A phenylalanine in one loop of the target, a bacterial GyrI-like domain-containing protein, meets side chains from two separate stretches of the starting design, a 91-residue minibinder. All structures and binding effects here are computed rather than measured, and may be mistaken.

Target sequence: MNPSIKSLPETKLIGKKVRMNFLNNQTQALWKSFMPRKKEIHTRVDEDLYSVEVYDSLSYFDSFNPATEFDKWAAVKVTDLETIPDQMEELIIPSGLYAVFPFRGTDNEAPAMYQYILGTWLPSSNHQLDHRPHFTEMGEKYKNDDPDSEEELWIPIQPKSDD

Starting binder: MKKKQFSERQLQAIRDAGNFLIGFVSRGNPNNDIDDLDYIIDALKEFIRERAKKKGVKVEEDGDVVTLTFPDGEVLVLDLADGFEAVKEAQ

Here is the predicted structure of the unmutated complex.
Amino acid sequence: MNPSIKSLPETKLIGKKVRMNFLNNQTQALWKSFMPRKKEIHTRVDEDLYSVEVYDSLSYFDSFNPATEFDKWAAVKVTDLETIPDQMEELIIPSGLYAVFPFRGTDNEAPAMYQYILGTWLPSSNHQLDHRPHFTEMGEKYKNDDPDSEEELWIPIQPKSDD
Amino acid sequence: MKKKQFSERQLQAIRDAGNFLIGFVSRGNPNNDIDDLDYIIDALKEFIRERAKKKGVKVEEDGDVVTLTFPDGEVLVLDLADGFEAVKEAQ
Repeated sequence: MNPSIKSLPETKLIGKKVRMNFLNNQTQALWKSFMPRKKEIHTRVDEDLYSVEVYDSLSYFDSFNPATEFDKWAAVKVTDLETIPDQMEELIIPSGLYAVFPFRGTDNEAPAMYQYILGTWLPSSNHQLDHRPHFTEMGEKYKNDDPDSEEELWIPIQPKSDD
Repeated sequence: MKKKQFSERQLQAIRDAGNFLIGFVSRGNPNNDIDDLDYIIDALKEFIRERAKKKGVKVEEDGDVVTLTFPDGEVLVLDLADGFEAVKEAQ
């Protein structure tokens, strides 16, 4: 349950996004729209898929409201942003420190893992959230609806402030 | 917009629920059906029950409205399907 602490360099992604919340969760529709078109992205670095959440403010995590909207992305990492397919967009993840959690399991097990990360691990650590994108990196060990599926959960962090 | 004033303990319960929900949107899955709101709310209710049991918090449910009574009598009411717009102490 201990993460790796990694410094992520500035990371360029191309993909599709949707503005949504928990009461109108469009994650499946977004991925169904993106997956047939990922081959149009000729500058992608590898086969990894990036599921990204971009929140408007860290207050989302302090006074949670399921109706508050955020940007959800389905994307791939690219070498450059010079050519973007029609109806796709660029996303730049700023450089910074991440806590990287290996996750093994199915999608219905992810909620308990995120509650542990944000509600238990992070408060007891020497770190706090930083206002940068949250994401999941799904590599070759990712398997749809399979208990042996493996992926990495990337949580943006910074050293705890003294107030 | 009107802001409700919650105690730190009430805010922590709201954050715990929120942290649990984040896991439903964090993953990419073109074939996954866990976008269903009824499923998400049922899973959240189960999480709330289990956490409340460990903390000695009483849970009462009326549809998607959950009432938490803490050991000292403080109350938090949450409407899980309506943006957690439920009021402190319900009335």

The binder's first helix lies against target Phe61, Phe64, Pro111 and Gln115, and the following loop reaches the acidic target residues Asp107 and Glu151. Mutations are always in the binder. Each mutant is made from, and compared with, the best design so far, called the incumbent.

## Mutant 1

N32S with F84W is predicted to bind more tightly. Ser32 keeps a backbone hydrogen bond to target Gln28 but loses the bond to Asp107. Trp84 still covers target Phe64 and Pro66 and adds a backbone bond to Asn65. Its larger ring may suit this nonpolar patch, although neither mutation is tested alone. Both are carried forward.

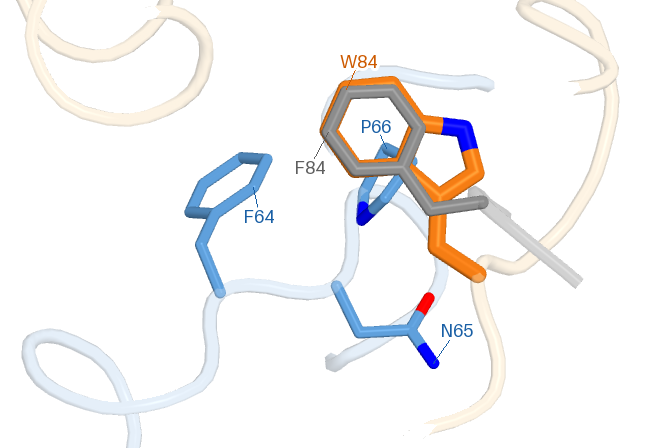
F84W beside Phe64, Asn65 and Pro66, with the old side chain gray, the new one orange and target residues blue. Only one of the repeated predictions is pictured each time, with dashes for its possible hydrogen bonds; the text goes by what most predictions agree on, which may be fewer bonds.

## Mutant 2

P30L with E85P lowers predicted affinity. Position 30 moves from target Lys32 to Trp31, Pro85 makes no lasting contact, and the first helix loses contacts with target Asp62, Ser63 and Phe64. The incumbent stays.

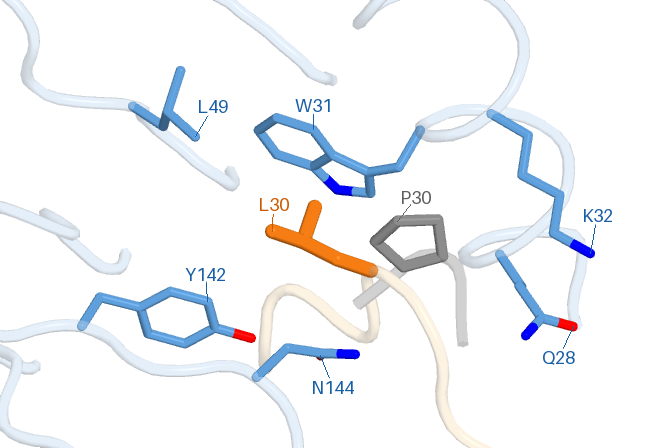
P30L near target Gln28, Trp31 and Lys32.

## Mutant 3

P30L alone is also predicted to be harmful and is dropped. Leu30 makes a backbone bond to target Gln28, but binder Asn29 and Trp84 lose hydrogen bonds. Proline restricts the backbone, so it may hold this loop in a useful shape.

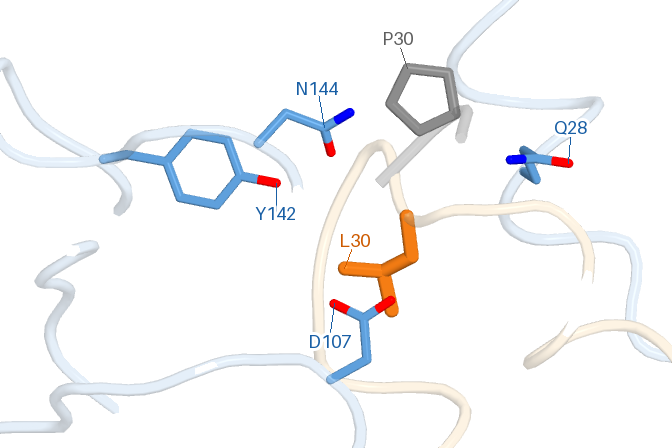
P30L near target Gln28 and Asp107, with the old binder laid onto the new pose.

## Mutant 4

G28P is predicted to stabilize the complex. Glycine offers only a backbone bond to target Tyr142, whereas proline packs against target Trp31, Met35, Met138 and Tyr142. The ring probably fills a hydrophobic hollow while stiffening the loop. Although binder Val25 loses contacts, this becomes the incumbent.

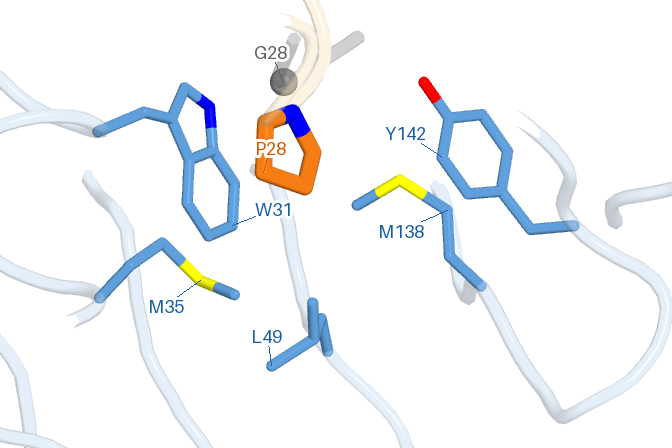
G28P among target Trp31, Met35, Leu49, Met138 and Tyr142.

## Mutant 5

With N19L, R27V, R51D and A81V, predicted affinity decreases sharply. Val27 cannot form arginine's salt bridge to target Glu151, and Leu19 keeps its packing but loses a backbone bond to target Gln115. Positions 51 and 81 are peripheral. No single cause is isolated, and the set is discarded.

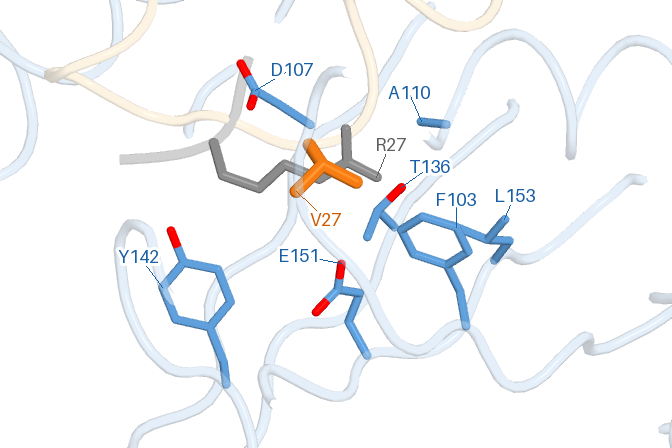
R27V near target Phe103, Asp107 and Glu151.

## Mutant 6

I14S with R27N is predicted to bind far more weakly and is set aside. The small, polar Ser14 gives up most of the packing on target Phe64. Asn27 touches target Asp107 but leaves Met138, Tyr142 and Glu151. Either loss could contribute.

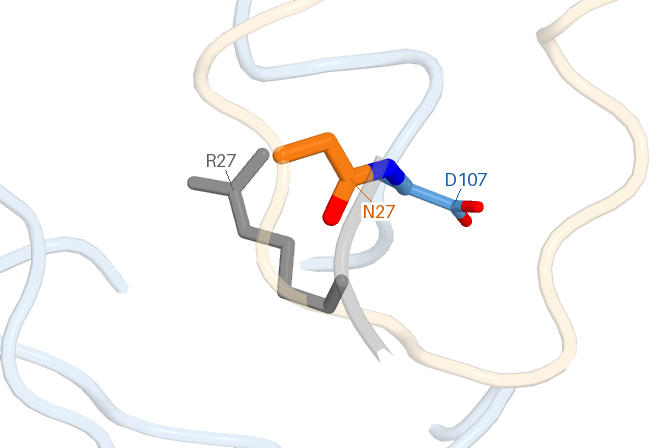
R27N beside target Asp107, with the old binder laid onto the new pose.

## Mutant 7

L11Y, F20A, I40P and D82S are together predicted to be very harmful, leaving no reliable placement of the binder. Alanine removes the ring that covers target Pro111, Ala112 and Gln115, and proline may disrupt the binder's second helix. These explanations are tentative, and the incumbent stands.

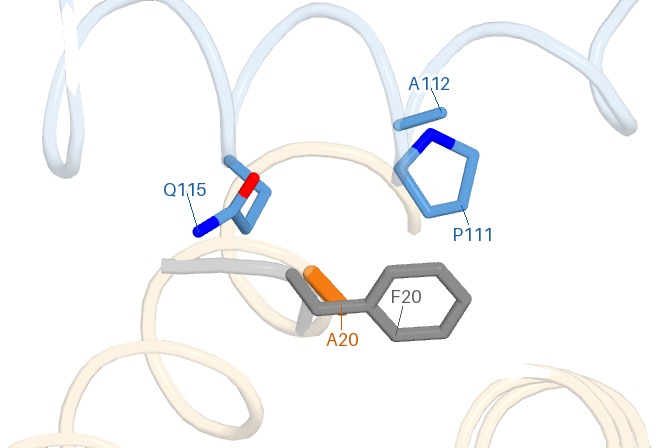
F20A opposite target Pro111, Ala112 and Gln115.

## Mutant 8

R15P, P30E, D35P and R51K are predicted to destabilize the complex severely, and are not kept. The binding geometry becomes uncertain. In the incumbent, Arg15 and Asp35 hydrogen-bond to the target backbone at Asp62 and Gln28, respectively. Proline side chains cannot do this, and Pro15 may also distort the first helix.

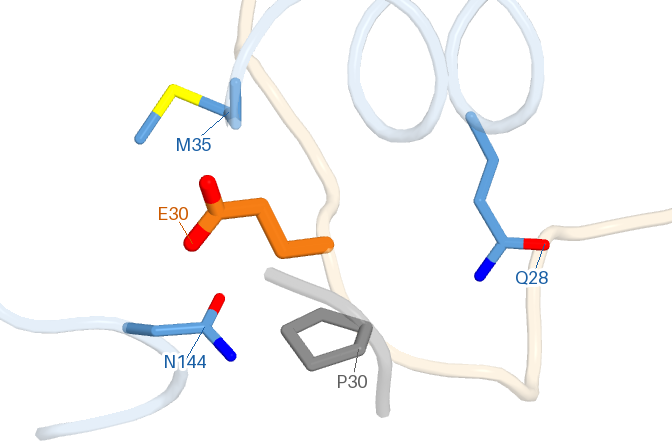
P30E near target Gln28, Met35 and Asn144.

## Mutant 9

R27K alone is predicted to bind much more weakly and is rejected. Lysine forms salt bridges with target Asp107 and Glu151, but leaves Met138 and Tyr142, while binder Arg15, Asn19 and Leu21 lose contacts. Keeping the positive charge is therefore not enough here, and how the side chain seats the loop may matter more.

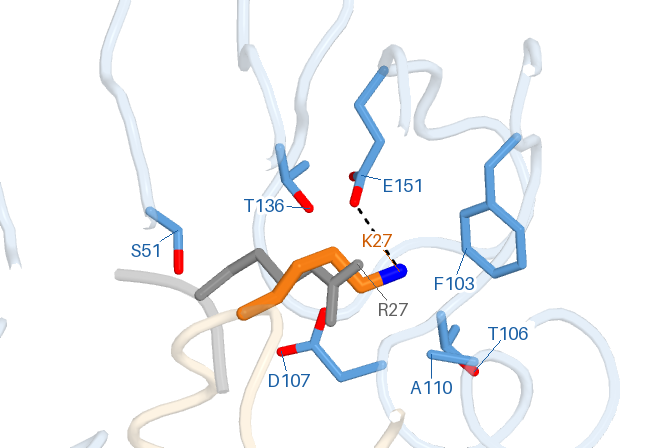
R27K near target Phe103, Asp107 and Glu151.

## Mutant 10

Predicted affinity falls steeply with G18E, F20R, L37A and L80V, and no dependable complex emerges. Arg20 brings charge to the largely nonpolar patch at target Pro111, Glu18 may crowd target Phe64, and Ala37 shortens a side chain resting on target Leu23. None is retained.

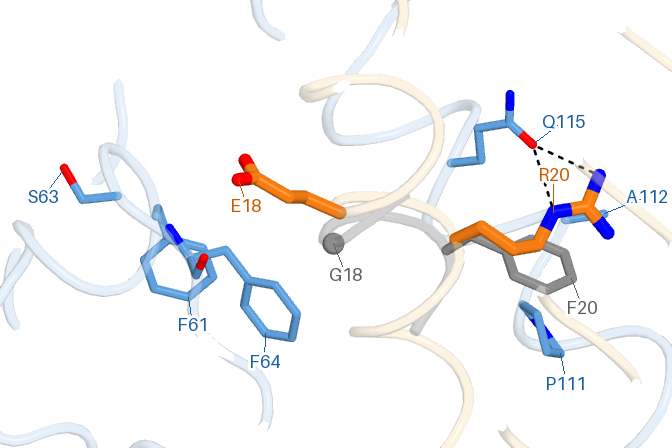
F20R and G18E near target Phe61, Phe64, Pro111 and Gln115.

## Mutant 11

R27F with D35L is predicted to be strongly harmful, so the incumbent remains. Phe27 packs broadly, including against target Phe103, Ala110 and Leu153, but forms no salt bridge. Leu35 loses the hydrogen bond to the backbone of target Gln28. Added hydrophobic contact apparently fails to offset the losses.

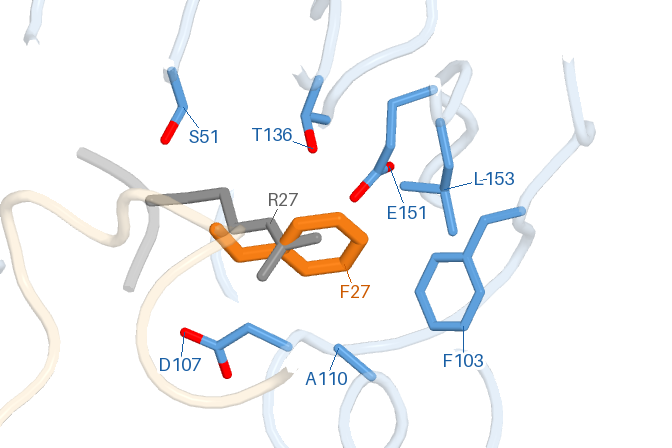
R27F among target Phe103, Asp107, Ala110, Glu151 and Leu153.

## Mutant 12

I22G is predicted to destabilize the complex greatly, with the binder's position left in doubt, and is discarded. Ile22 sits among target Tyr60, Phe61, Phe64 and Tyr114. Glycine probably leaves this aromatic pocket empty and may also loosen the helix.

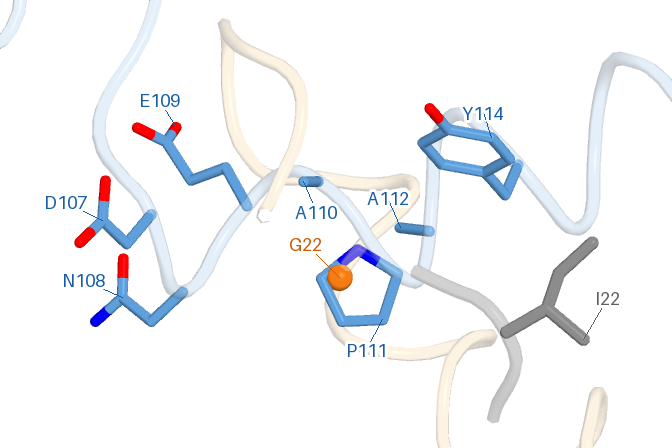
I22G with target Ala110, Pro111 and Tyr114, the mutant laid onto the incumbent's pose.

## Mutant 13

The combination R15E, I22K, R27K and N29D is predicted to bind more weakly and is dropped. Glu15 loses target Asp62, and Asp29 puts negative charge near target Asp107 and Asp145. Lys22 still packs in the aromatic pocket, presumably through its carbon chain. Lys27 here keeps target Met138 and Tyr142, which may help explain why the decline is smaller than with R27K alone.

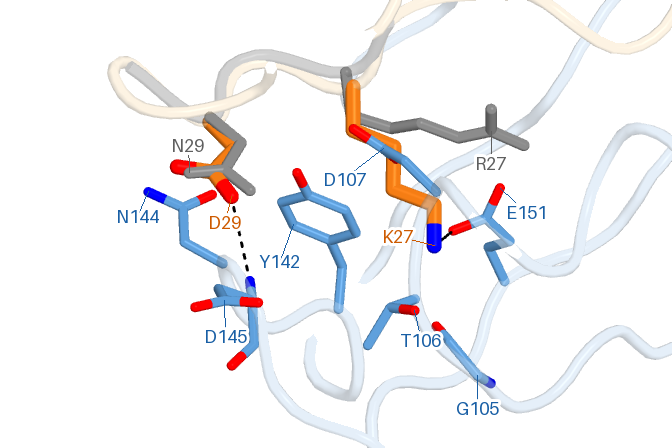
R27K and N29D near target Asp107, Tyr142, Asp145 and Glu151.

## Mutant 14

With I34L, I40M, D82T and E85P, predicted affinity increases. Met40 packs against target Phe22, which isoleucine only grazes. Leu34 stays on target Asp107, while Thr82 and Pro85 remain marginal. Binder Asp35 gains a bond to the backbone of target Thr27, though the first helix loses some contacts. Methionine's reach may help, but credit cannot be divided. All four mutations enter the incumbent.

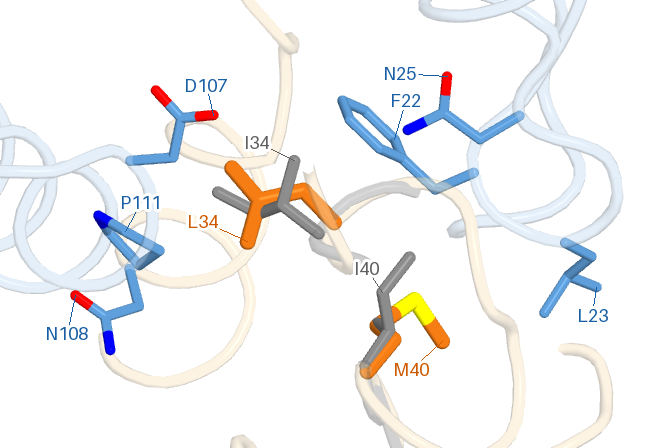
I34L and I40M near target Phe22, Leu23 and Asp107.

## Mutant 15

G23N with L80K is predicted to be severely harmful, giving no trustworthy arrangement, and is rejected. Gly23 lies near target Ala110, Pro111 and Tyr114, where a side chain may not fit. Leu80 scarcely meets the target, so lysine could instead disturb the binder's own fold.

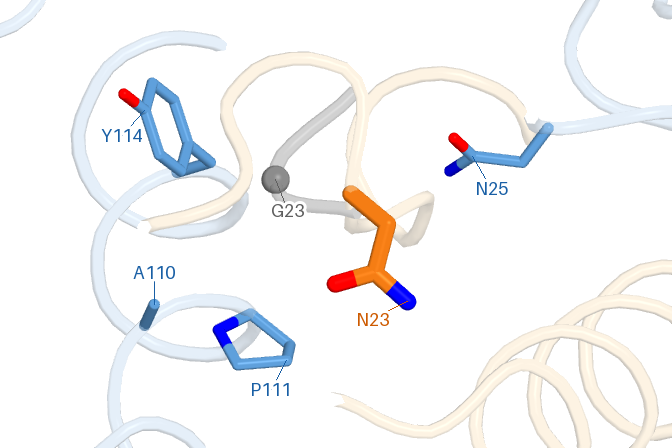
G23N near target Ala110, Pro111 and Tyr114.

## Mutant 16

L37I with V87K is predicted to be harmless, but offers no gain and is not adopted. Isoleucine preserves the hydrophobic contact with target Leu23, and neither side chain at position 87 engages the target consistently.

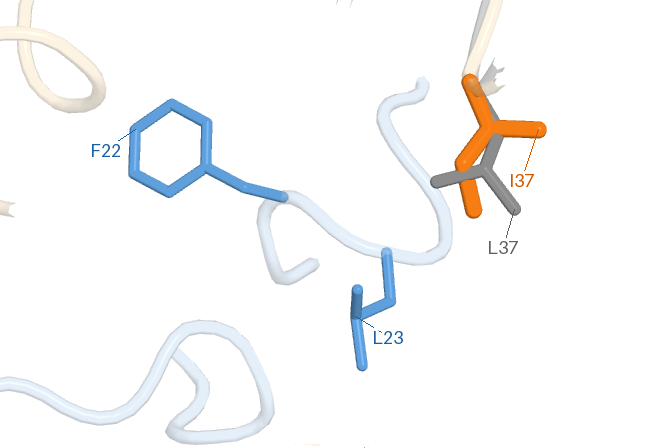
L37I beside target Phe22 and Leu23.

## Mutant 17

R27P with D35E leaves predicted affinity about the same, and the incumbent is retained. Pro27 loses the salt bridges to target Asp107 and Glu151 but still touches Tyr142. Glu35 keeps the bond to the backbone of target Gln28 and loses Thr27. The contacts do not explain this tolerance. Loop rigidity might compensate, but in this background the salt bridges appear dispensable.

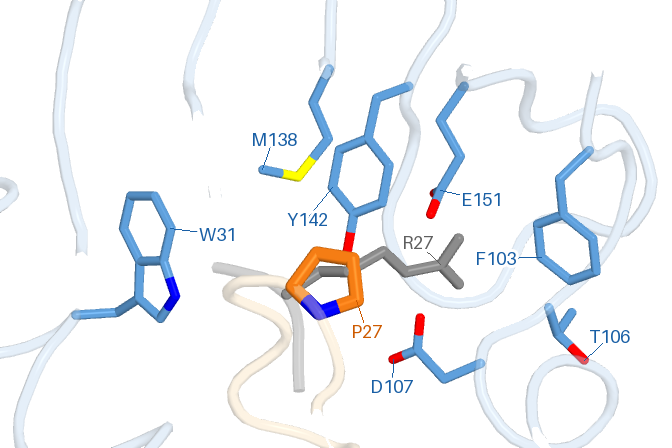
R27P near target Asp107, Met138, Tyr142 and Glu151.

## Mutant 18

F20T, G23M, R51V and E89N are predicted to weaken binding drastically, and the binder cannot be placed with confidence. Thr20 removes the ring from target Pro111, and Met23 may crowd the same surface. Positions 51 and 89 have little or no target contact. The set is discarded.

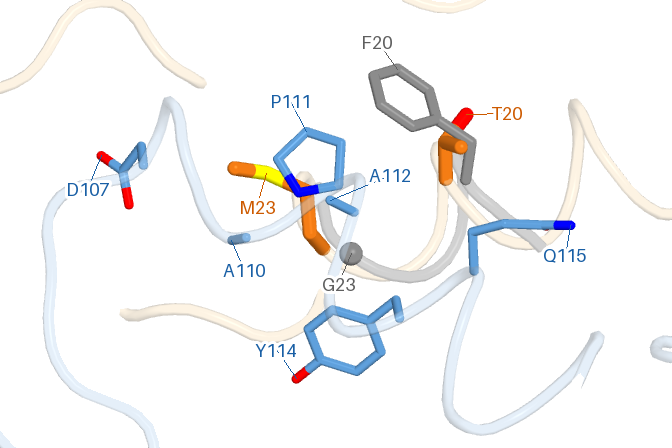
G23M and F20T near target Ala110, Pro111, Tyr114 and Gln115.

## What the target wants

The best design is mutant 14, which carries G28P, N32S, I34L, I40M, D82T, F84W and E85P. Its interface is modelled with confidence, and it is predicted to bind far more tightly than the starting design.

Final binder: MKKKQFSERQLQAIRDAGNFLIGFVSRPNPNSDLDDLDYMIDALKEFIRERAKKKGVKVEEDGDVVTLTFPDGEVLVLDLATGWPAVKEAQ

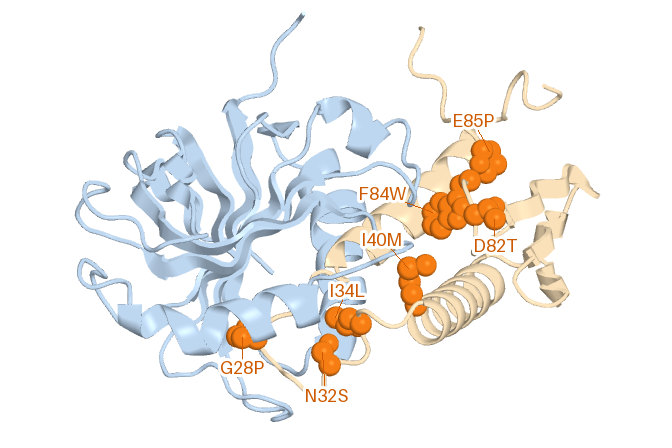
The final complex, with the target pale blue, the binder pale orange and side chains that differ from the start as orange spheres.

The predictions favor hydrophobic side chains in the target's aromatic pockets. Single mutations support binder Ile22 among target Tyr60, Phe61, Phe64 and Tyr114, and binder Pro28 against target Trp31, Met35, Met138 and Tyr142. Combined mutations suggest keeping binder Phe20 on target Pro111, Trp84 on target Phe64 and Pro66, Met40 on target Phe22, and leucine or isoleucine at 37 on target Leu23.

In the binder's central loop, the predictions favor Pro30, an acidic side chain at 35 bonding to the target backbone at Gln28, and arginine over lysine at 27, although proline there is tolerated alongside D35E. They argue against stripping position 22 of its side chain and, less certainly, against enlarging Gly23, putting proline within the helices, or placing negative charge near target Asp62, Asp107 and Asp145.